Interviewer: The target is ferrous iron transport protein A from Eubacteriales: MKENLHATKKANALCDLKKGQFGCVNGLDSSEGMNRRLQDIGLIEGTTVECVQLSPGGELAAYLVRGAVMALRTEDAAKVYINKM

The starting binder is an antibody Fv: VH: EVQLVESGAEVKKPGASVKVSCKASGYGSLYRQIHWVRQAPGQRLEWMGWIFLLFGITKYSQKFQDRVTITRDTSASTAYMELSSLRSEDTAIYYCARDSDPRRDGGKPPSLAVIYYWGQGTLVTVSS VL: QSALTQPASVSGSPGQSITISCTGTSSDIGYYDIVSWFQQHPGKAPKLMLYDVSNRPSGVSSRFSGSKSGNTASLTISGLQAEDEADYYCSSLTSSYTWVFGGGTKLTVL

Predicted starting complex, target first:
């Protein structure tokens, strides 16, 4: 746990991006199995990600990551920390 | 197993339109991009665009964007490419191709989706 | 969008190594490390031989290897065999998230 996270700025997650917004990956949740899967699809620190569409119910969103579209559930996207761009 | 099956060969006159279908089978096909790539006789491969089947999100080549429309039918796991205002230079084999899922296709981390699986190709002949 | 530049043809004898180049600009092949190589035999659809510059899909021989420096990627085929005779195309993701192919190289095995 980072000691100063709450003292500086609230981290944004990938699921906070609205359609057309961009983020830069800043970190992942510490769950080792999920982190590996997210990294395998290219969600590593410094990667630019665009939210290109949200499902009507908001449960699923499409993200463009280095030319590939990935559909992620909100719960998975919440584990990807970003800096809004 | 991933398979891409395209519709049959077409013969068209200049000025007409053609619509080629590509049925994508296999695990997770709705969650992937279907690319359209053409190859005129003796010519290089040309990327035309892609569609992400689940949401219908598209990206087009600048060369083709005014004449190509890529659509899909999610219930049939099928993509369509329609090319309008056909000319003789549009005579080509039209391929659909699917990107890989890096988690499923054994790529090294970090892996990105790539154009991996190819349909058999659809010959479209445009002649007077 | 201009095609990536490949030599029109390359030849080699069985057992030799050959290298096929693929050159573009900083806005296409030089922008990302997302470069693929495809083998195409006559009348057949292309087959992926390498992705992400140097990675082989399952079932592709270790005789096929790849590298990239700046705006030029290379495919090397070692231990040439008759069945390697085919057309070879590179492709790259561009900075605008489109794909571009090379002009193709005919490999002849003598």
């Amino acid at each position: 746990m980072k000691e100063n996270l709450h003292a500086t700025k609230k981290a944004n997650a990938l699921c906070d991006l609205k359609k057309g917004q961009f983020g830069c990956v800043n970190g992942l949740d510490s769950s080792e199995g999920m982190n590996r899967r997210l990294q395998d699809i290219g969600l590593i620190e410094g990667t630019t990600v665009e939210c290109v569409q949200l499902s009507p119910g908001g449960e699923l969103a499409a993200y463009l990551v280095r030319g590939a579209v990935m559909a992620l559930r909100t719960e998975d996207a919440a584990k990807v920390y970003i800096n809004k761009m | 197993e991933v398979q891409l099956v395209e519709s049959g060969a077409e013969v068209k006159k200049p000025g007409a339109s053609v619509k080629v279908s590509c049925k994508a089978s296999g695990y997770g096909s709705l969650y992937r991009q279907i690319h359209w790539v053409r190859q005129a006789p003796g010519q290089r491969l040309e990327w035309m665009g892609w569609i992400f089947l689940l949401f219908g999100i598209t990206k087009y080549s600048q060369k083709f964007q005014d004449r190509v429309t890529i659509t899909r039918d999610t219930s049939a796991s099928t993509a369509y490419m329609e090319l309008s205002s056909l000319r003789s230079e549009d005579t080509a084999i039209y391929y659909c191709a699917r990107d890989s899922d890096p988690r499923r296709d054994g790529g090294k981390p970090p892996s990105l989706a790539v154009i991996y699986y190819w349909g058999q190709g659809t010959l479209v002949t445009v002649s007077s | 969008q201009s095609a990536l530049t490949q030599p029109a043809s390359v030849s080699g004898s069985p057992g030799q190594s050959i290298t096929i180049s693929c050159t573009g600009t900083s806005s296409d092949i030089g922008y990302y490390d997302i470069v693929s190589w495809f083998q195409q035999h006559p009348g057949k659809a292309p087959k992926l031989m390498l992705y992400d510059v140097s990675n082989r899909p399952s079932g592709v021989s270790s005789r096929f290897s790849g590298s990239k420096s700046g705006n030029t990627a290379s495919l090397t085929i070692s231990g040439l065999q008759a069945e390697d005779e085919a057309d070879y195309y590179c492709s790259s993701l561009t900075s605008s998230y489109t794909w571009v192919f090379g002009g193709g190289t005919k490999l002849t095995v003598l």

Where do they meet?

Designer: Every structure and binding outcome here is computed, not measured. Numbering runs sequentially along each chain, and binder residues carry VH or VL. The site spans the target's strands around Gln53, Ala62 and Val69, a loop with Arg66 and Gly67, and helical Ile41. VH Trp50, Phe52 and Phe55 cover the strands, CDR-H3 reaches the helix, and CDR-L3 meets the loop. Each candidate is compared with the parent, the best design so far.

Interviewer: Will VH F52R/F55D let the binder engage the target more strongly?

Designer: No, far less strongly, the prediction says. In the parent, VH Phe52 rests on target Val69 and Ala71, and VH Phe55 on target Gln53, Ser55 and Ala62. The candidate has no reliable pose, plausibly because charges suit this largely nonpolar surface poorly.

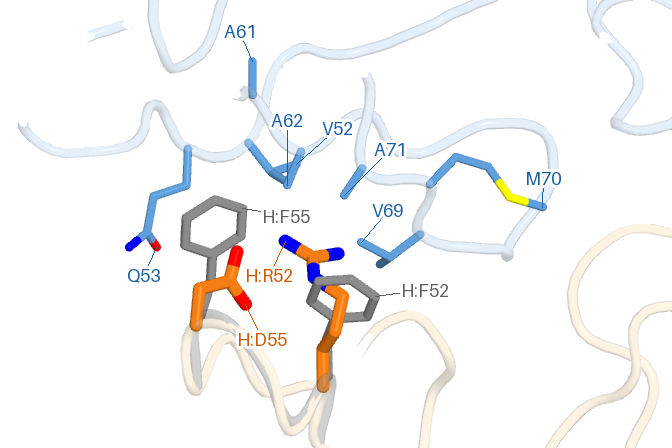
VH F52R/F55D laid onto the parent's pose near target Ala62, Val69 and Ala71, with old side chains gray, new ones orange and target residues blue. Each close-up shows one of several predicted models, with close polar atoms joined by dashes; the text goes by what most predictions agree on, which may be fewer bonds.

Interviewer: What's the binding verdict on VH R32L?

Designer: Unfavorable: much weaker predicted binding, with no dependable pose. VH Arg32 has no steady target contact, so the interface doesn't explain this. It may support the shape of CDR-H1.

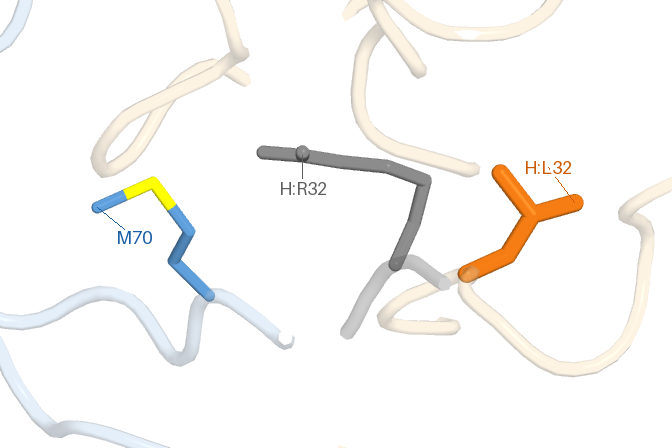
VH R32L with target Met70.

Interviewer: Suppose VH L53P were introduced. What would happen to binding?

Designer: It is predicted to improve, and this becomes the parent. Neither side chain steadily touches the target. VH Phe55 gains target Ala61, while VH Tyr31, VH Pro109 and VL Trp99 lose contacts. Proline restricts the backbone, so it may steady CDR-H2.

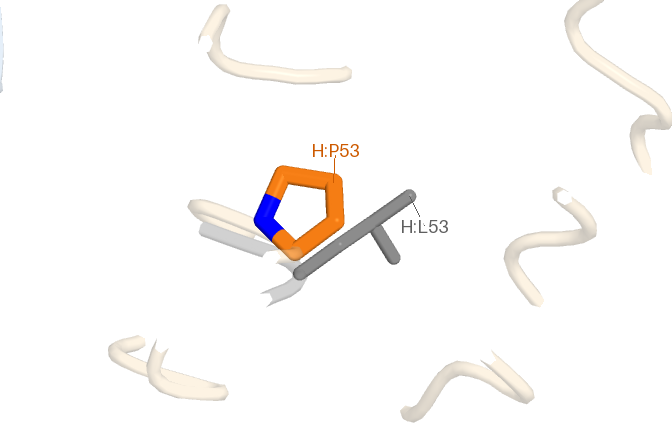
VH L53P, with no target residue close enough to draw.

Interviewer: True or false: VH S100A would cost the binder some binding.

Designer: False; modelled binding is retained, without a gain, so the parent stays. Neither serine nor alanine holds a target contact, and the hydroxyl seems dispensable.

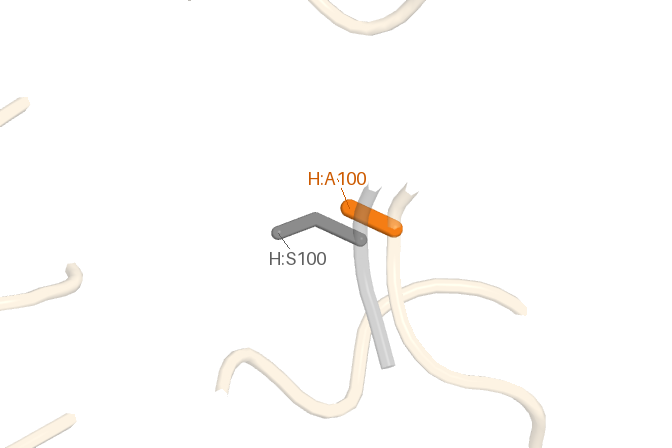
VH S100A, with no target residue within drawing range.

Interviewer: Is binding preserved, improved or reduced following VH I57A with VL Y97V?

Designer: Preserved, by prediction, and the parent is unchanged. VH Ala57 touches target Val52 instead of Gln53. VL Tyr97 lies against target Leu64, Arg66 and Gly67, hydrogen-bonding to the Arg66 backbone; valine keeps only Leu64. New contacts from VH Trp50 and Phe52 may compensate.

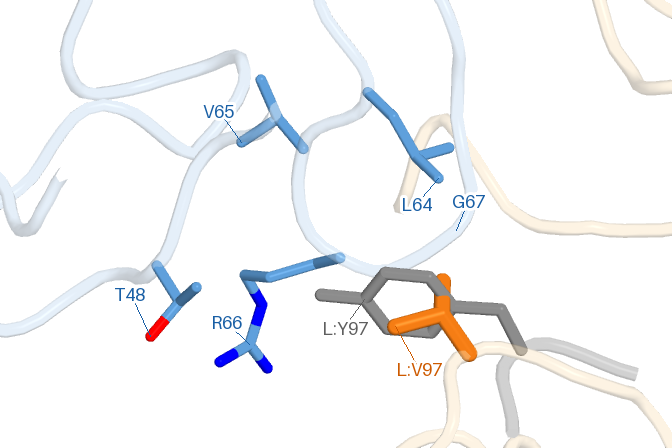
VL Y97V near target Leu64, Arg66 and Gly67.

Interviewer: How would you classify VH L54I/L112V for affinity?

Designer: Affinity-reducing in the model, so it is dropped. VH Leu54 grazes target Leu60 and Ala71, which isoleucine doesn't. VH Val112 retains leucine's contacts with target Ile41 and Ala68, but VH Pro102 loses Ile41. Both new residues branch close to the backbone and may fit less well, though either could be responsible.

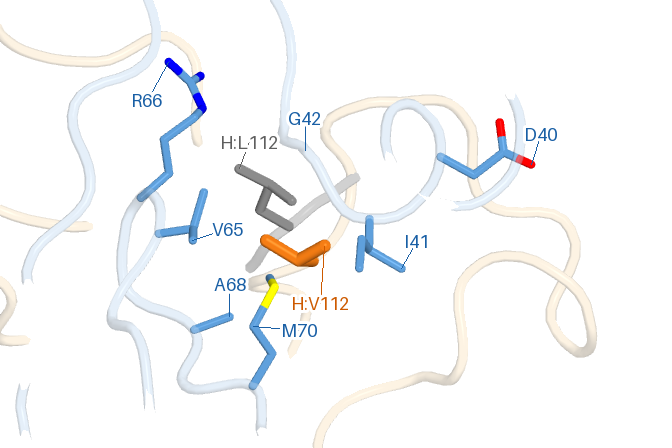
VH L112V near target Ile41 and Ala68.

Interviewer: Will VH F55N with VL Y32K strengthen engagement?

Designer: No, predicted binding is far weaker, and the pose becomes uncertain. The parent's VH Phe55 spreads across target Gln53, Ser55 and Leu60 through Ala62, while VL Tyr32 leans on target Arg66. Asparagine offers less nonpolar surface, and lysine could repel that arginine.

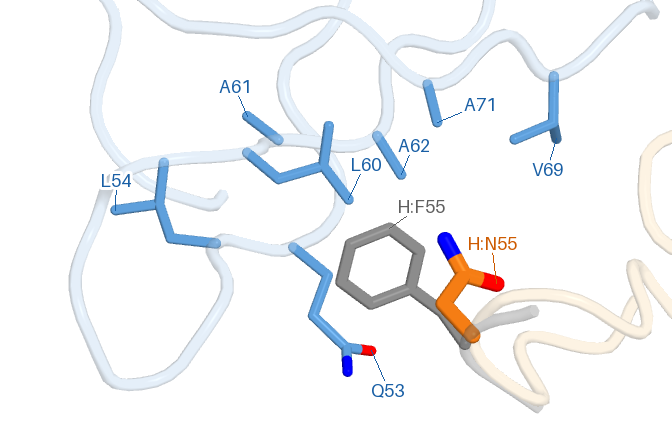
VH F55N laid onto the parent's pose near target Gln53, Leu60 and Ala62.

Interviewer: What's the verdict on VH F52M?

Designer: Unfavorable: weaker computed binding. Methionine still touches target Val69 and Ala71, and VH Tyr31 gains a backbone hydrogen bond with Ala71. However, VH Gln33 loses its bond to target Gly67, and VL Tyr97 no longer lies against target Arg66. A rigid ring may seat the binder better than a flexible chain.

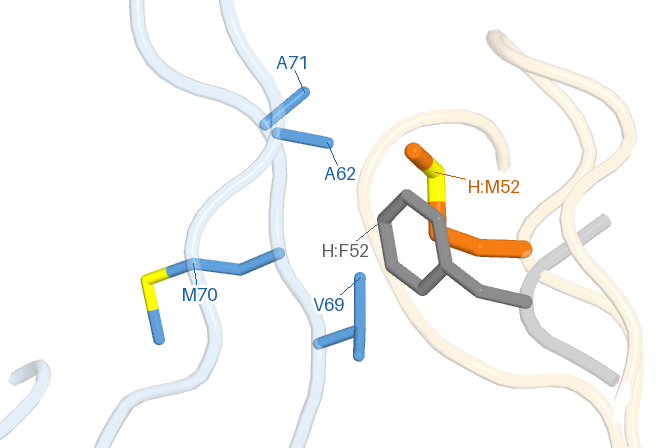
VH F52M near target Val69 and Ala71.

Interviewer: Suppose we introduce VH R103Y/L112Y. What happens?

Designer: Binding is expected to weaken greatly. VH position 103 moves from target Asp40 to Arg37, giving up a positive charge beside an acid. VH Tyr112 keeps target Ile41 but trades Ala68 for Gly42 and Arg66. The rings may be too bulky here, though their effects aren't separated.

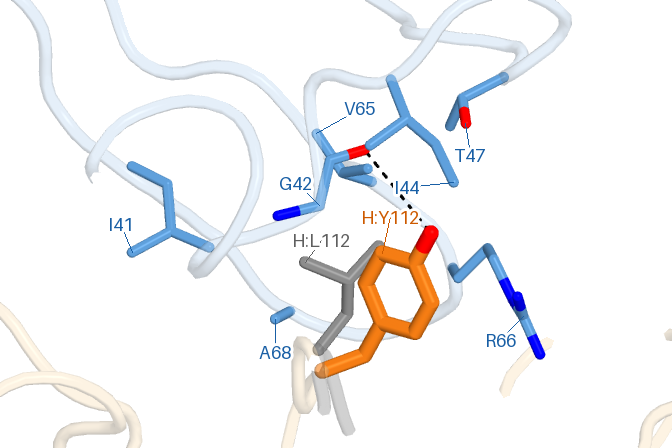
VH L112Y near target Ile41, Gly42, Arg66 and Ala68.

Interviewer: True or false: VH L112P with VL Y97Q would cost binding.

Designer: False; predicted binding holds about level, and the parent stays. VH Pro112 leaves target Ile41 and Ala68 for Arg66, while VH Ala113 picks up Ala68. VL Gln97 keeps target Leu64 and hydrogen-bonds to the backbone of Gly67 rather than Arg66. These exchanges apparently balance.

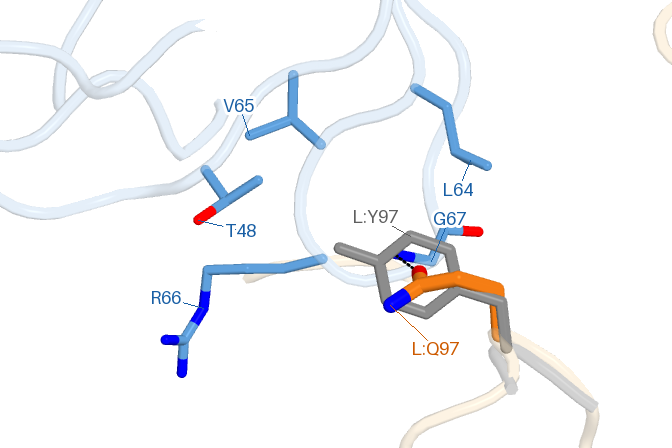
VL Y97Q near target Leu64, Arg66 and Gly67.

Interviewer: Is binding preserved, improved or reduced with VH Y31E and VL Y97N?

Designer: Improved, as modelled, and both mutations enter the parent. VH Glu31 only brushes target Val69, as tyrosine does. VL Asn97 gives up the contact and hydrogen bond with target Arg66, just skimming Leu64 and Gly67. VH Ile57 gains target Val52, but the contacts don't really explain the improvement or show which mutation matters.

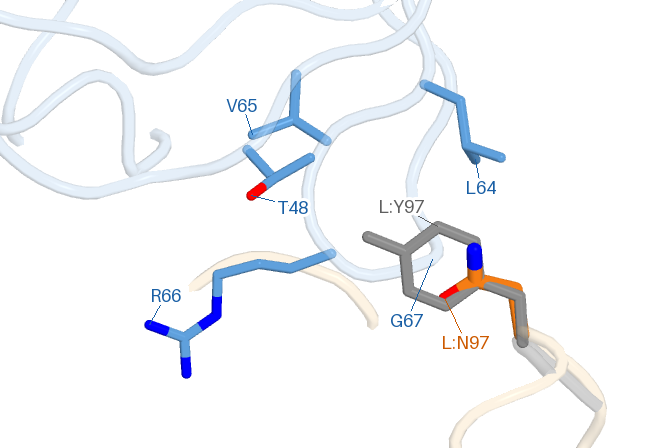
VL Y97N near target Leu64, Arg66 and Gly67.

Interviewer: How does VH F52L/F55D classify?

Designer: Strongly affinity-reducing, by prediction, with no trustworthy pose. The parent's rings cover the target's strands from Gln53 to Ala71. Leucine keeps VH position 52 nonpolar, yet that isn't enough alongside aspartate, whose charge is probably costly to bury.

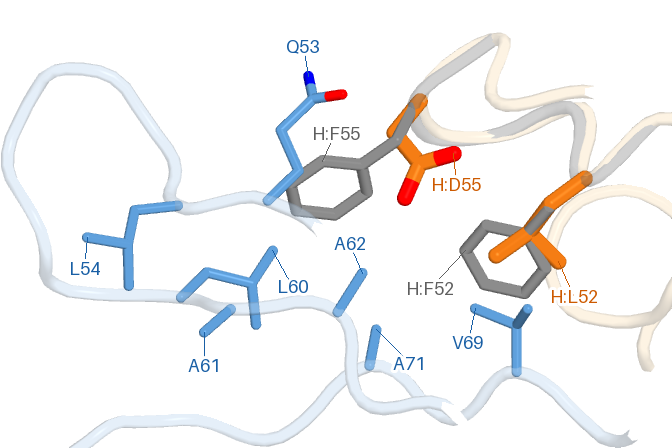
VH F52L/F55D laid onto the parent's pose near target Leu60, Ala62, Val69 and Ala71.

Interviewer: Will VH F55P make the binder engage more strongly?

Designer: No, less strongly in the model. Phenylalanine's broad footprint shrinks to a glancing touch on target Gln53, and VH Gln33 and Phe52 also lose contacts. A new salt bridge from VH Lys59 to target Glu50 doesn't make up for it. This single mutation suggests the large ring itself matters.

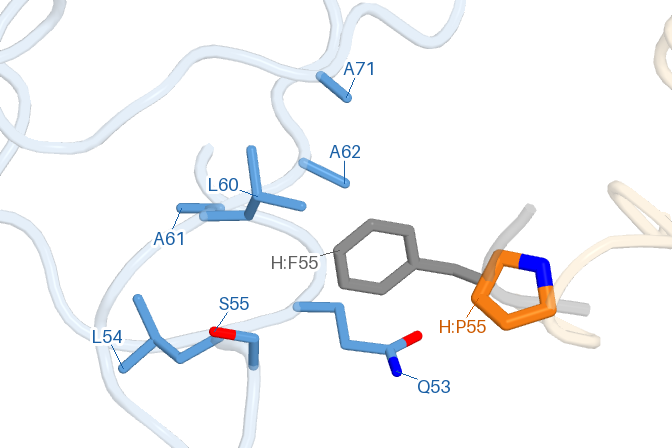
VH F55P near target Gln53, Leu60 and Ala62.

Interviewer: What's the verdict on VH W50Y with VL N97R?

Designer: Unfavorable: predicted binding weakens. VH Tyr50 still meets target Val69. VL Arg97 goes beyond asparagine's light contacts, lying against target Leu64 and forming a salt bridge with Glu50. The smaller ring or the long charged chain may cost more than that bridge returns.

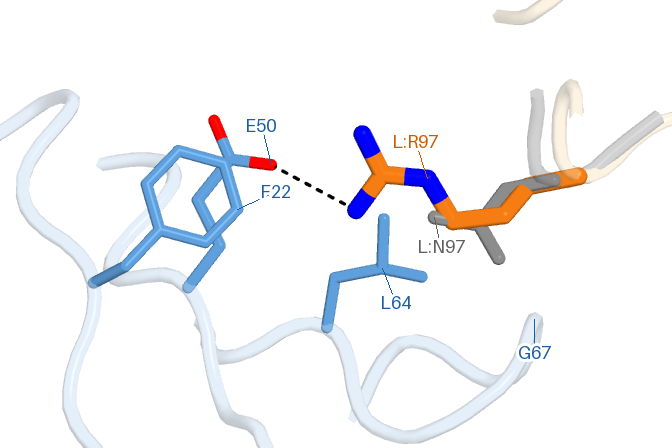
VL N97R near target Glu50, Leu64 and Gly67.

Interviewer: Suppose VH Q33M/D99N were introduced. What then?

Designer: Binding is predicted to improve, and both are kept. VH Met33 loses glutamine's hydrogen bonds to the backbone of target Gly67 and Val69 but stays against Ala68 and Val69. VH Asn99 grazes Ala68, where aspartate has no steady contact. VL Asn97 now hydrogen-bonds to the Gly67 backbone, VL Trp99 regains Gly67, and VH Phe52 adds target Met70. Less polarity and charge may suit this patch, though neither mutation is tested alone.

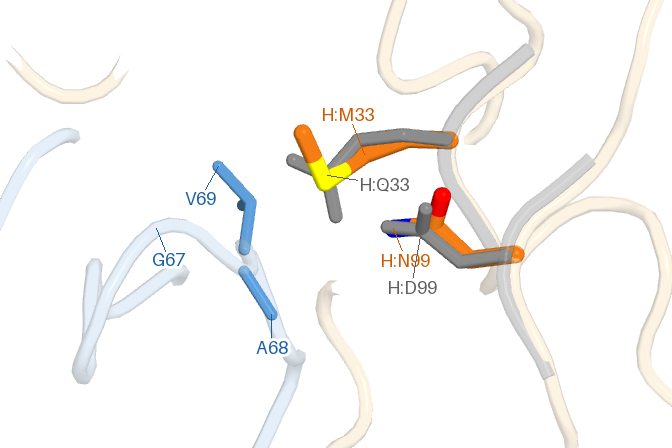
VH Q33M/D99N near target Gly67, Ala68 and Val69.

Interviewer: Which design comes out best overall?

Designer: That one, with VH Y31E/Q33M/L53P/D99N and VL Y97N. Its modelled interface is confident, and its predicted binding is far better than the start's: VH: EVQLVESGAEVKKPGASVKVSCKASGYGSLERMIHWVRQAPGQRLEWMGWIFPLFGITKYSQKFQDRVTITRDTSASTAYMELSSLRSEDTAIYYCARNSDPRRDGGKPPSLAVIYYWGQGTLVTVSS VL: QSALTQPASVSGSPGQSITISCTGTSSDIGYYDIVSWFQQHPGKAPKLMLYDVSNRPSGVSSRFSGSKSGNTASLTISGLQAEDEADYYCSSLTSSNTWVFGGGTKLTVL

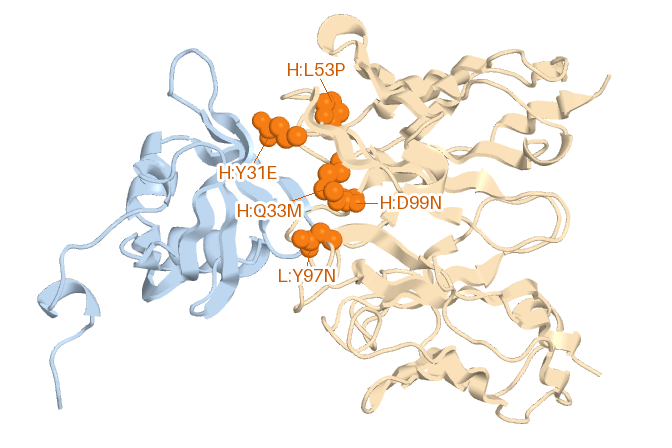
The final complex, target pale blue and binder pale orange, with side chains that differ from the start as orange spheres.

Interviewer: What does this target want from a binder?

Designer: The predictions favor broad nonpolar cover on its strands: VH Phe55 across target Gln53 to Ser55 and Leu60 to Ala62, VH Phe52 on Val69 to Ala71, and VH Trp50 and Met33 against Val69. VH Pro102 and Leu112 cover target Ile41, and VL Tyr32 meets Arg66. VL position 97 tolerates several side chains, with the best design using a small amide to reach the target's Gly67 backbone. Behind the interface, they favor VH Pro53 and keeping VH Arg32.

They disfavor replacing either CDR-H2 phenylalanine, especially with charged or polar residues, and putting tyrosines at VH positions 103 and 112 together. Neither candidate that gains a salt bridge to target Glu50 comes out ahead, so nonpolar fit appears to be the priority.